Talking through a designed minibinder for a salmonid KEN domain-containing protein

Our target was a KEN domain-containing protein from a salmonid fish, and our binder was a minibinder of 94 residues. Everything here, structures and outcomes alike, was computed by a prediction model, and none of it has been tested at the bench.

Target sequence: MINENPDDRPTVEETLNHPLFWKPQRRVEYLRRIGNEKEVGKYSDADQKLLEALKQSATERSFCQWRSKLPSELMKKMDGKQPYPENMLGLLRFIRNLHEHNAEDLESVDLMNMFPDLFGCVYMLAKKQSWNSRPGLKNVFQRDLRS
Starting binder sequence: QNYYSFFSSEEDEERVKEAKKFLEEMDKIEKQDLDAEEFEKEVDKLFESPDFRSFLAKVKKEQDKSPVIAEILPLVEQAERALRREVRRRRRRQ

Co-folded model of the target and the binder:
Amino acid sequence: MINENPDDRPTVEETLNHPLFWKPQRRVEYLRRIGNEKEVGKYSDADQKLLEALKQSATERSFCQWRSKLPSELMKKMDGKQPYPENMLGLLRFIRNLHEHNAEDLESVDLMNMFPDLFGCVYMLAKKQSWNSRPGLKNVFQRDLRS
Amino acid sequence: QNYYSFFSSEEDEERVKEAKKFLEEMDKIEKQDLDAEEFEKEVDKLFESPDFRSFLAKVKKEQDKSPVIAEILPLVEQAERALRREVRRRRRRQ
């Protein structure tokens, strides 16, 4: 668990549990869960404060044309009745739906190379918005056993 | 290959790997059954080592340019505080 309370006294072991040091599978699980947050799920009718915070970020420009980086057939399959908007919220929701409903298509794209900044940007946003203590996300911060 | 990249550059990735390595060394020291004097000597040896000093210098130089690297120093300082608390705990038990 991330210790955001200033009175906490985390151990070295707990410090190693920080997202900066996570293995890729745990990072992917975090992104999937972020896609489930209400603010991300409402991507077509998003909170104006959140949209303004995203617009002021230098990294939001990195995600404003994300659709063009993906195969057009995949985007047609995924869009349904409404296309995903070309911003970070749309991308996060797309990734969540890809993982949960179209996992076989996930192997046909290299999201790591397409969006190298994504995890870091999402973690910083979630930290600033205080999402990481929410029920849907806090369990990702539990330490895995190591041998 | 289906992993999301956390790092924006090779420099960020290298610094995070170094940070993890030093924190793992600190964790190893923290778990050793050493008396307070031996434990404190191991802690001081790590923090005074040329490799660790060089690592910190790189982090301090780079952190204003990278939000990823800026997360490193607070984490290292938090781990040092944990080790210094452990020194005091072991002294009280001896």

The starting design sat on the target with three parts: a loop at its front end, helix 1 and helix 4. In the loop, binder F6 lay against target L20, F119 and G120, while Y3 paired backbone to backbone with M112. On helix 1, V16, A19, K20 and L23 gathered around target F21, and K31 formed a salt bridge with E13. On helix 4, L75 covered T15, H18 and F21, Q78 hydrogen-bonded to T15, and R85 reached the backbone of P10. The target surface was thus a greasy patch with charged residues near its edge. Each mutant below was built on the incumbent, meaning the best design so far.

The first mutant carried Q1→Y, F6→W, D27→F and R85→D. Together they were predicted to leave the stability of the complex about unchanged, so the incumbent stayed. In the loop, W6 kept F119 and picked up R27, but gave up L20 and G120. On helix 1, D27 had sat near the like-charged E13 while touching L16; F27 rested on both. On helix 4, R85 had been close to another arginine, R9, and D85 made a salt bridge with it instead, at the price of the bond to P10's backbone. Y1 found no lasting contact. Gains and losses may simply have offset each other.

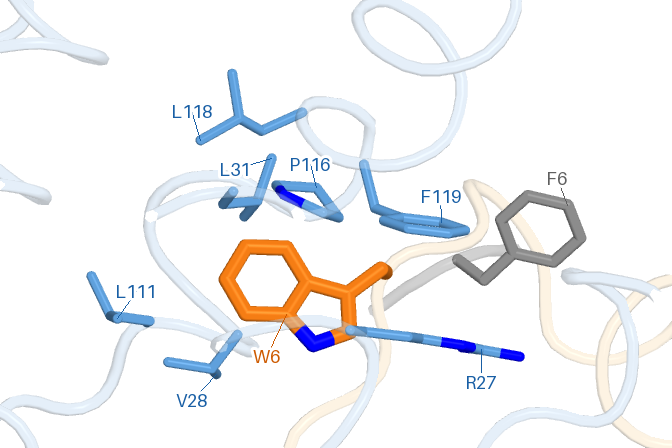
Close-up of F6→W, with the old side chain in gray, the new one in orange and target residues including R27, L31 and F119 in blue. Only one of the repeated predictions is pictured each time, with dashes for its possible hydrogen bonds; the text goes by what most predictions agree on, which may be fewer bonds.

The next mutant combined S8→N, E24→A, E30→D and A79→S. It was predicted neither to stabilize nor to destabilize the complex noticeably, and the incumbent held. On helix 1, A24 made only slight contact with L16, where E24 had lain against it, and the shorter D30 lost V12. On helix 4, S79 gained a hydrogen bond to T15, as a small polar side chain can. In the loop, N8 grazed D117 much as S8 had.

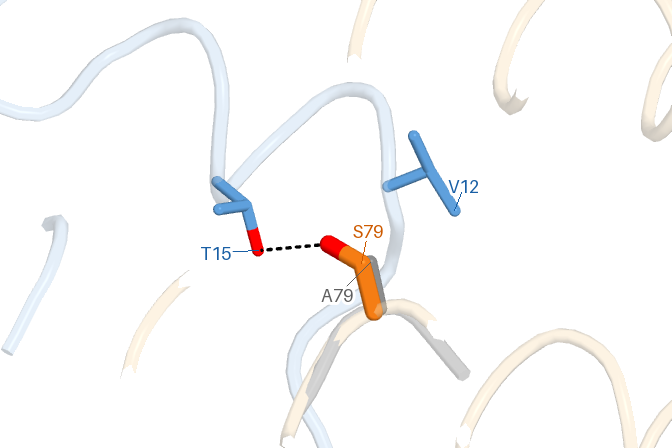
Close-up of A79→S beside target residues V12 and T15.

Then came N2→D, K20→I, L75→T and A79→W. This mutant was predicted to destabilize the complex by a large margin, and it was dropped. Before the swaps, K20 hydrogen-bonded to the backbone of F21 and L75 covered T15, H18 and F21, while A79 and N2 made only light contact. The model could not place the new complex reliably, so there were no new contacts to interpret. I20 could not make lysine's hydrogen bond, T75 offered less greasy surface, and W79 was far bulkier than alanine. Any of these might have hurt, and the mutant can't tell us which did.

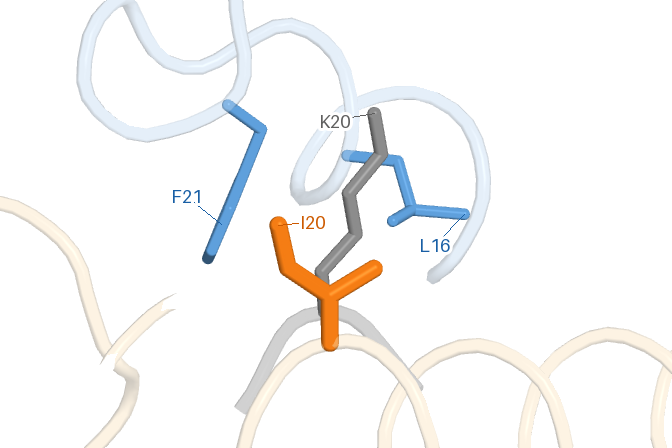
Close-up of K20→I, with the variant laid onto the earlier design's pose, near target residues L16 and F21.

Back on the incumbent, the swaps were N2→G, Y3→E, Y4→F and D27→Y. The predicted stability hardly moved, and nothing was carried forward. The binder shifted, and G2, E3 and F4 all lacked steady contacts, although Y3 had held M112 and Y4 had touched V28. Y27, on helix 1, settled on E13 and L16. An aromatic ring there may have made up for some of the loss in the loop, but the swaps came as a set.

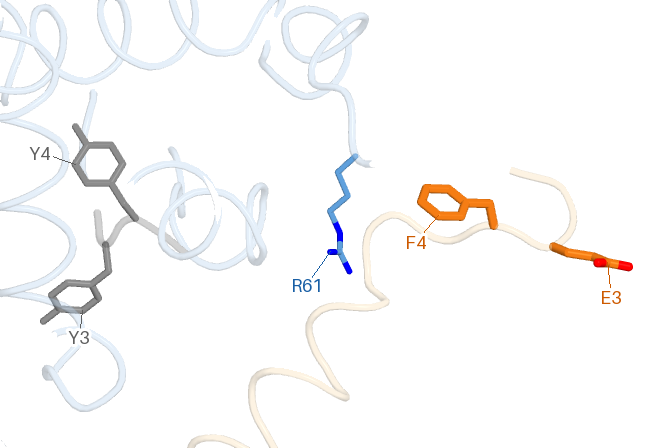
Close-up of Y4→F and Y3→E, with the old binder laid onto the new pose, near target residue R61.

The following mutant had Y4→A, F6→L and L75→F. Again the complex was predicted to be about as stable as before, and the incumbent remained. A4 lost V28, and L6 kept only faint contact with L20 and G120. On helix 4, F75 held T15, H18 and F21 and added L20. A larger greasy side chain evidently could be modelled at position 75, though A19 lost its hold on F21.

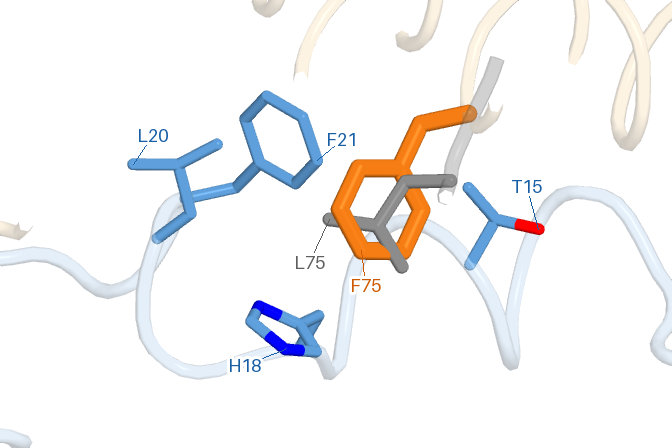
Close-up of L75→F among target residues T15, H18, L20 and F21.

Next, three neighbors in the loop turned greasy: Y3→L, Y4→I and S5→I. No clear change in stability was predicted, and the incumbent kept its place. The binder shifted, and none of the three new side chains made steady contact. M112 lost its partner at position 3, V28 its partner at position 4, and S5's light touches on P116, D117 and F119 went too. The contacts don't explain why so much could be lost at so little predicted cost.

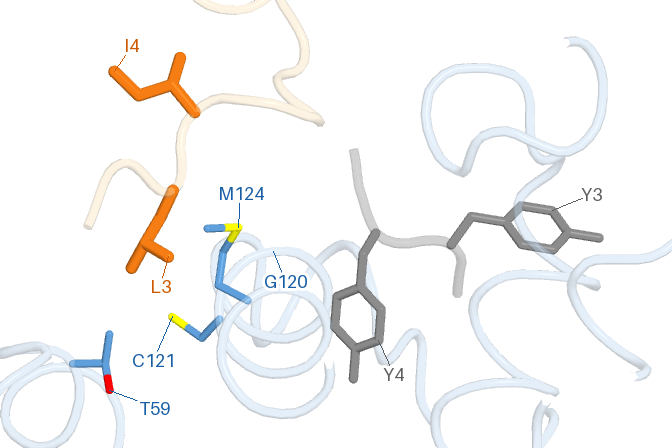
Close-up of Y4→I and Y3→L, with the old binder laid onto the new pose, near target residues T59, G120, C121 and M124.

The mutant after that joined V16→Y, L23→F, V68→N and A79→M. It was predicted to destabilize the complex, and it went no further. On helix 1, Y16 kept L20 but lost F21, and F23 kept L16 and F21 but lost T15. On helix 4, M79 gained V12 and T15, and N68 hydrogen-bonded to the backbone of P116 and G120. The pose moved, however, costing F6 its contacts with F119 and G120, and K20 its bond to F21's backbone. One likely reason is that the larger side chains crowded a closely fitted helix.

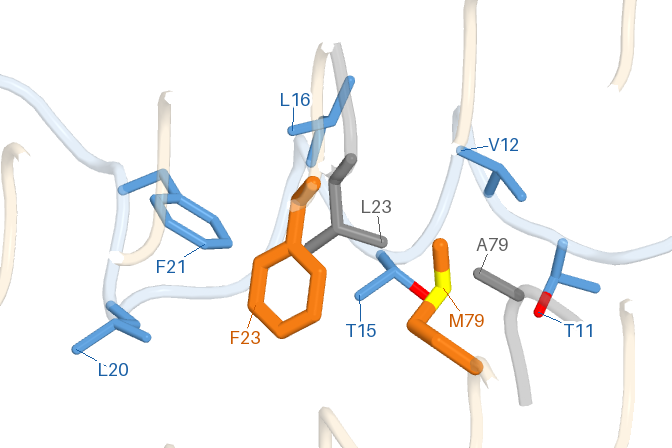
Close-up of L23→F and A79→M near target residues V12, T15, L16 and F21.

We then looked at Q1→F, Y4→L and E71→D. The prediction was essentially no change, so the incumbent stood. F1 now lay against M112, which Q1 had only brushed. L4 traded V28 for a light touch on P24, and D71, on helix 4, kept just a faint contact with L20. One modest contact gained and one lost would fit a level result.

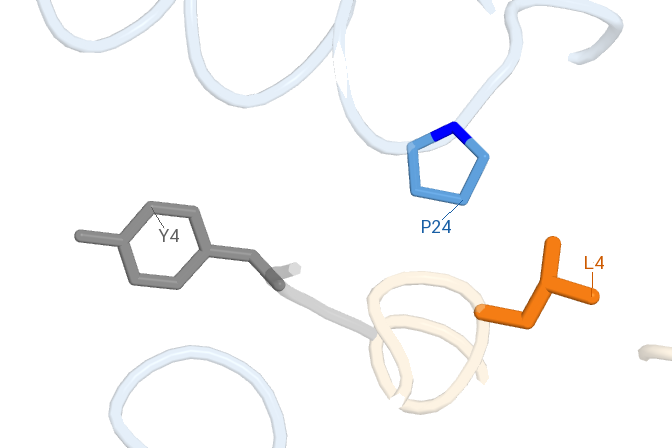
Close-up of Y4→L, with the old binder laid onto the new pose, near target residue P24.

The next set was Q1→N, F7→N, S8→R and E30→D. This mutant was predicted to stabilize the complex, and all four swaps were carried into a new incumbent. N7 hydrogen-bonded to N113, where F7 had made only loose contact. R8 bonded to the backbone of L20, despite lying near the like-charged R27. The loop resettled, and the unchanged Y4 now covered H18, P19 and F119. N1 touched nothing steadily, and D30 only grazed V12. Polar side chains at 7 and 8 may have suited this edge of the target, but the four swaps were never separated.

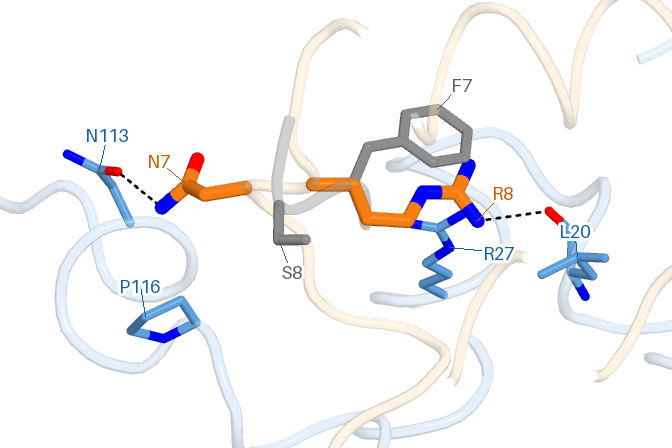
Close-up of F7→N and S8→R, with the old binder laid onto the new pose, near target residues L20, R27, N113 and P116.

On that new incumbent we placed F6→M, R8→Q, D30→Y and R85→Q. The mutant was predicted to destabilize the complex, and the incumbent was kept. F6 had been lying against R27, L31, M112 and F119; M6 kept only M112 and added P24. Q8 lost the bond to L20's backbone, and Q85 lost the one to P10's. Y30 did gain T11 and V12. Losing two arginine hydrogen bonds and an aromatic ring probably outweighed that.

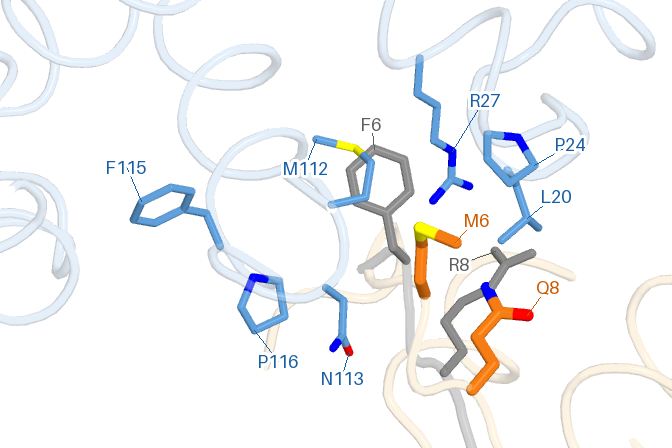
Close-up of F6→M and R8→Q near target residues L20, P24, R27, M112 and P116.

Another mutant brought N1→Q, F6→H, L23→F and I72→L. It, too, was predicted to destabilize the complex, and none of it was kept. H6 merely brushed P116, the pose shifted, and Y4 lost H18, P19 and G120. F23 kept all of L23's partners, T15, L16 and F21, while L72 gained L20. Q1, like N1, had no steady contact. Histidine is more polar than phenylalanine, which may be why it suited the greasy pocket around position 6 poorly.

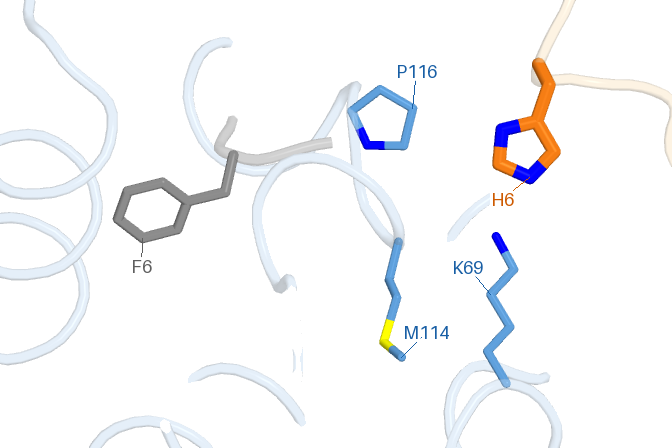
Close-up of F6→H, with the old binder laid onto the new pose, near target residues K69, M114 and P116.

Now D27→F, I72→E and P74→R were made together. The complex was predicted to be stabilized, and all three swaps joined the incumbent. D27 had touched V12 and L16 with its negative charge close to E13. F27 removed that charge and lay across E13, L16, L145 and R146. E72 and R74, on helix 4, barely met the target, but nearby E71 gained a hydrogen bond to H18. Relief from like charge, plus a broader greasy contact, is a fair guess at the reason, though aromatic swaps at 27 had come out level in earlier company.

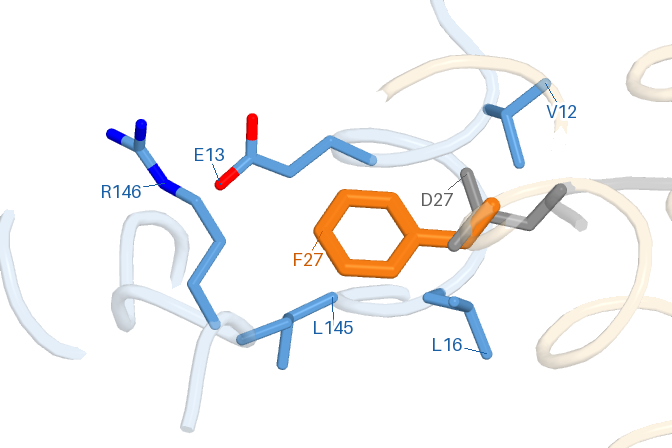
Close-up of D27→F among target residues V12, E13, L16, L145 and R146.

With that incumbent, the swaps were N7→L, Q78→I, R85→T and R88→K. The mutant was predicted to destabilize the complex, and it was set aside. L7 had a weaker hold on P116 than N7. I78 stayed against P10 and T15 but could not hydrogen-bond to T15 as Q78 had. T85 lost the bonds to the backbone of R9 and P10, and K88 left R9. The loss of polar contacts along helix 4 is a plausible cause.

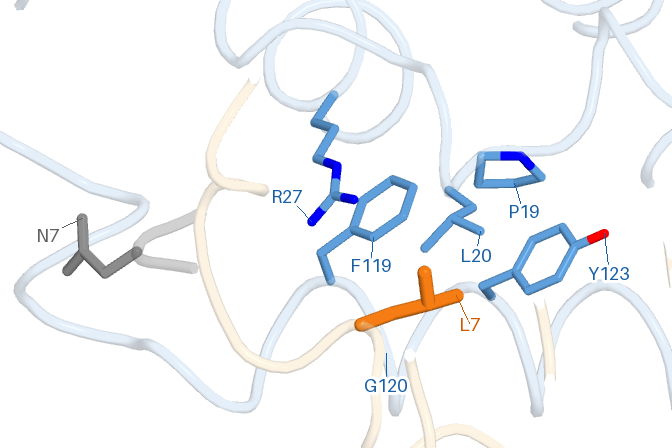
Close-up of N7→L, with the old binder laid onto the new pose, near target residues P19, L20, R27 and F119.

Another trio was Y3→E, R8→F and E71→L. It was predicted to destabilize the complex, and the incumbent stayed put. E3 lost Y3's contact with L20. F8 lay on L20 and R27 but lacked arginine's bond to L20's backbone, and L71 touched H18 and L20 without E71's hydrogen bond to H18. The pose shifted, and Y4 came away from H18, P19 and F119. Greasy contact apparently did not make up for the lost polar ones.

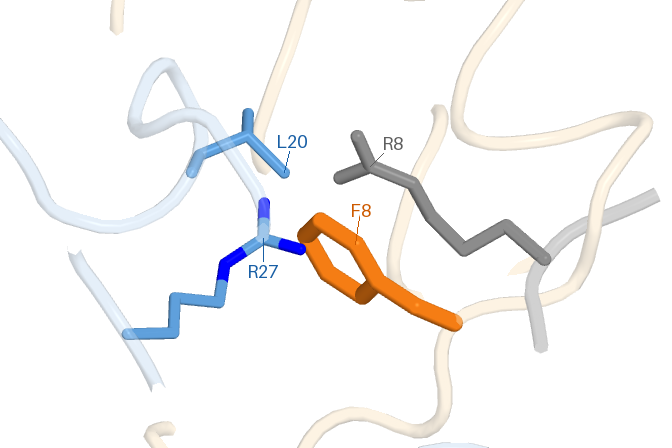
Close-up of R8→F beside target residues L20 and R27.

The mutant with Y3→H, N7→K and L23→H was likewise predicted to destabilize the complex, so its swaps were not adopted. H3 only skimmed L20. K7 gained a hydrogen bond to N113 and kept P116. H23 bonded to T15 and still met F21, but lost L16. Meanwhile L75 and Q78 both let go of T15. Placing a polar ring in the greasy center of helix 1 may have been the costly step, though the trio was not split.

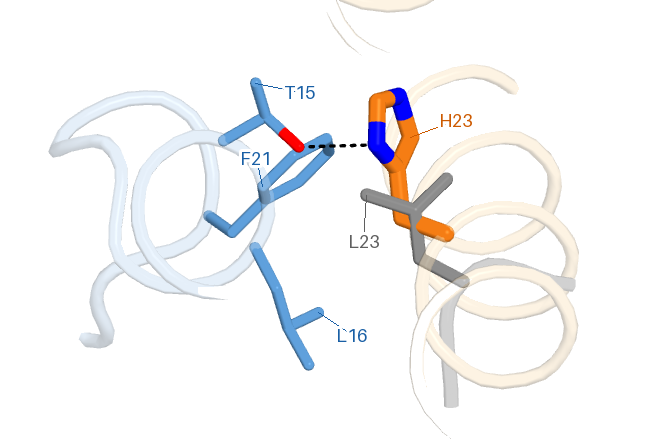
Close-up of L23→H near target residues T15, L16 and F21.

The overall best was therefore the incumbent with F27, E72 and R74 added to N1, N7, R8 and D30. It was predicted to be far more stable in complex than the starting design.

Final binder sequence: NNYYSFNRSEEDEERVKEAKKFLEEMFKIDKQDLDAEEFEKEVDKLFESPDFRSFLAKVKKEQDKSPVIAEELRLVEQAERALRREVRRRRRRQ

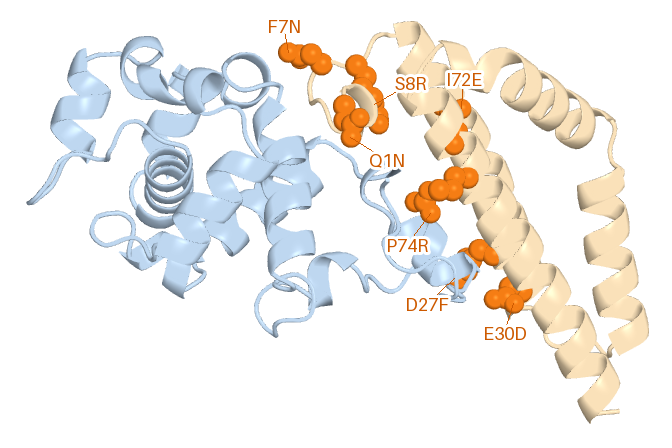
The whole final complex, with the target in pale blue, the binder in pale orange and the side chains that differ from the start as orange spheres.

So what does this target want? The predictions favor a greasy core on the binder: L23 against T15, L16 and F21, with V16 and L75 beside it. Both mutants with phenylalanine at 23 and the one with histidine came out worse, always in company, so leucine is the cautious choice. At 75, phenylalanine was tolerated, while threonine appeared only in the mutant that fell furthest. In the loop, F6 and Y4 fill the surface around F119. Once the loop had resettled, methionine and histidine at 6 both came with losses, although tryptophan and leucine had been neutral earlier. Polar side chains belong at the edges: R8 for the backbone of L20, R85 for that of R9 and P10, Q78 for T15, and E71 for H18. At 27, near E13, an aromatic side chain looks at least as good as aspartate. What to avoid, as far as these grouped swaps can show, is bulk at 79, where tryptophan and methionine both came with losses but serine did not, and trading those edge hydrogen bonds for greasy contact.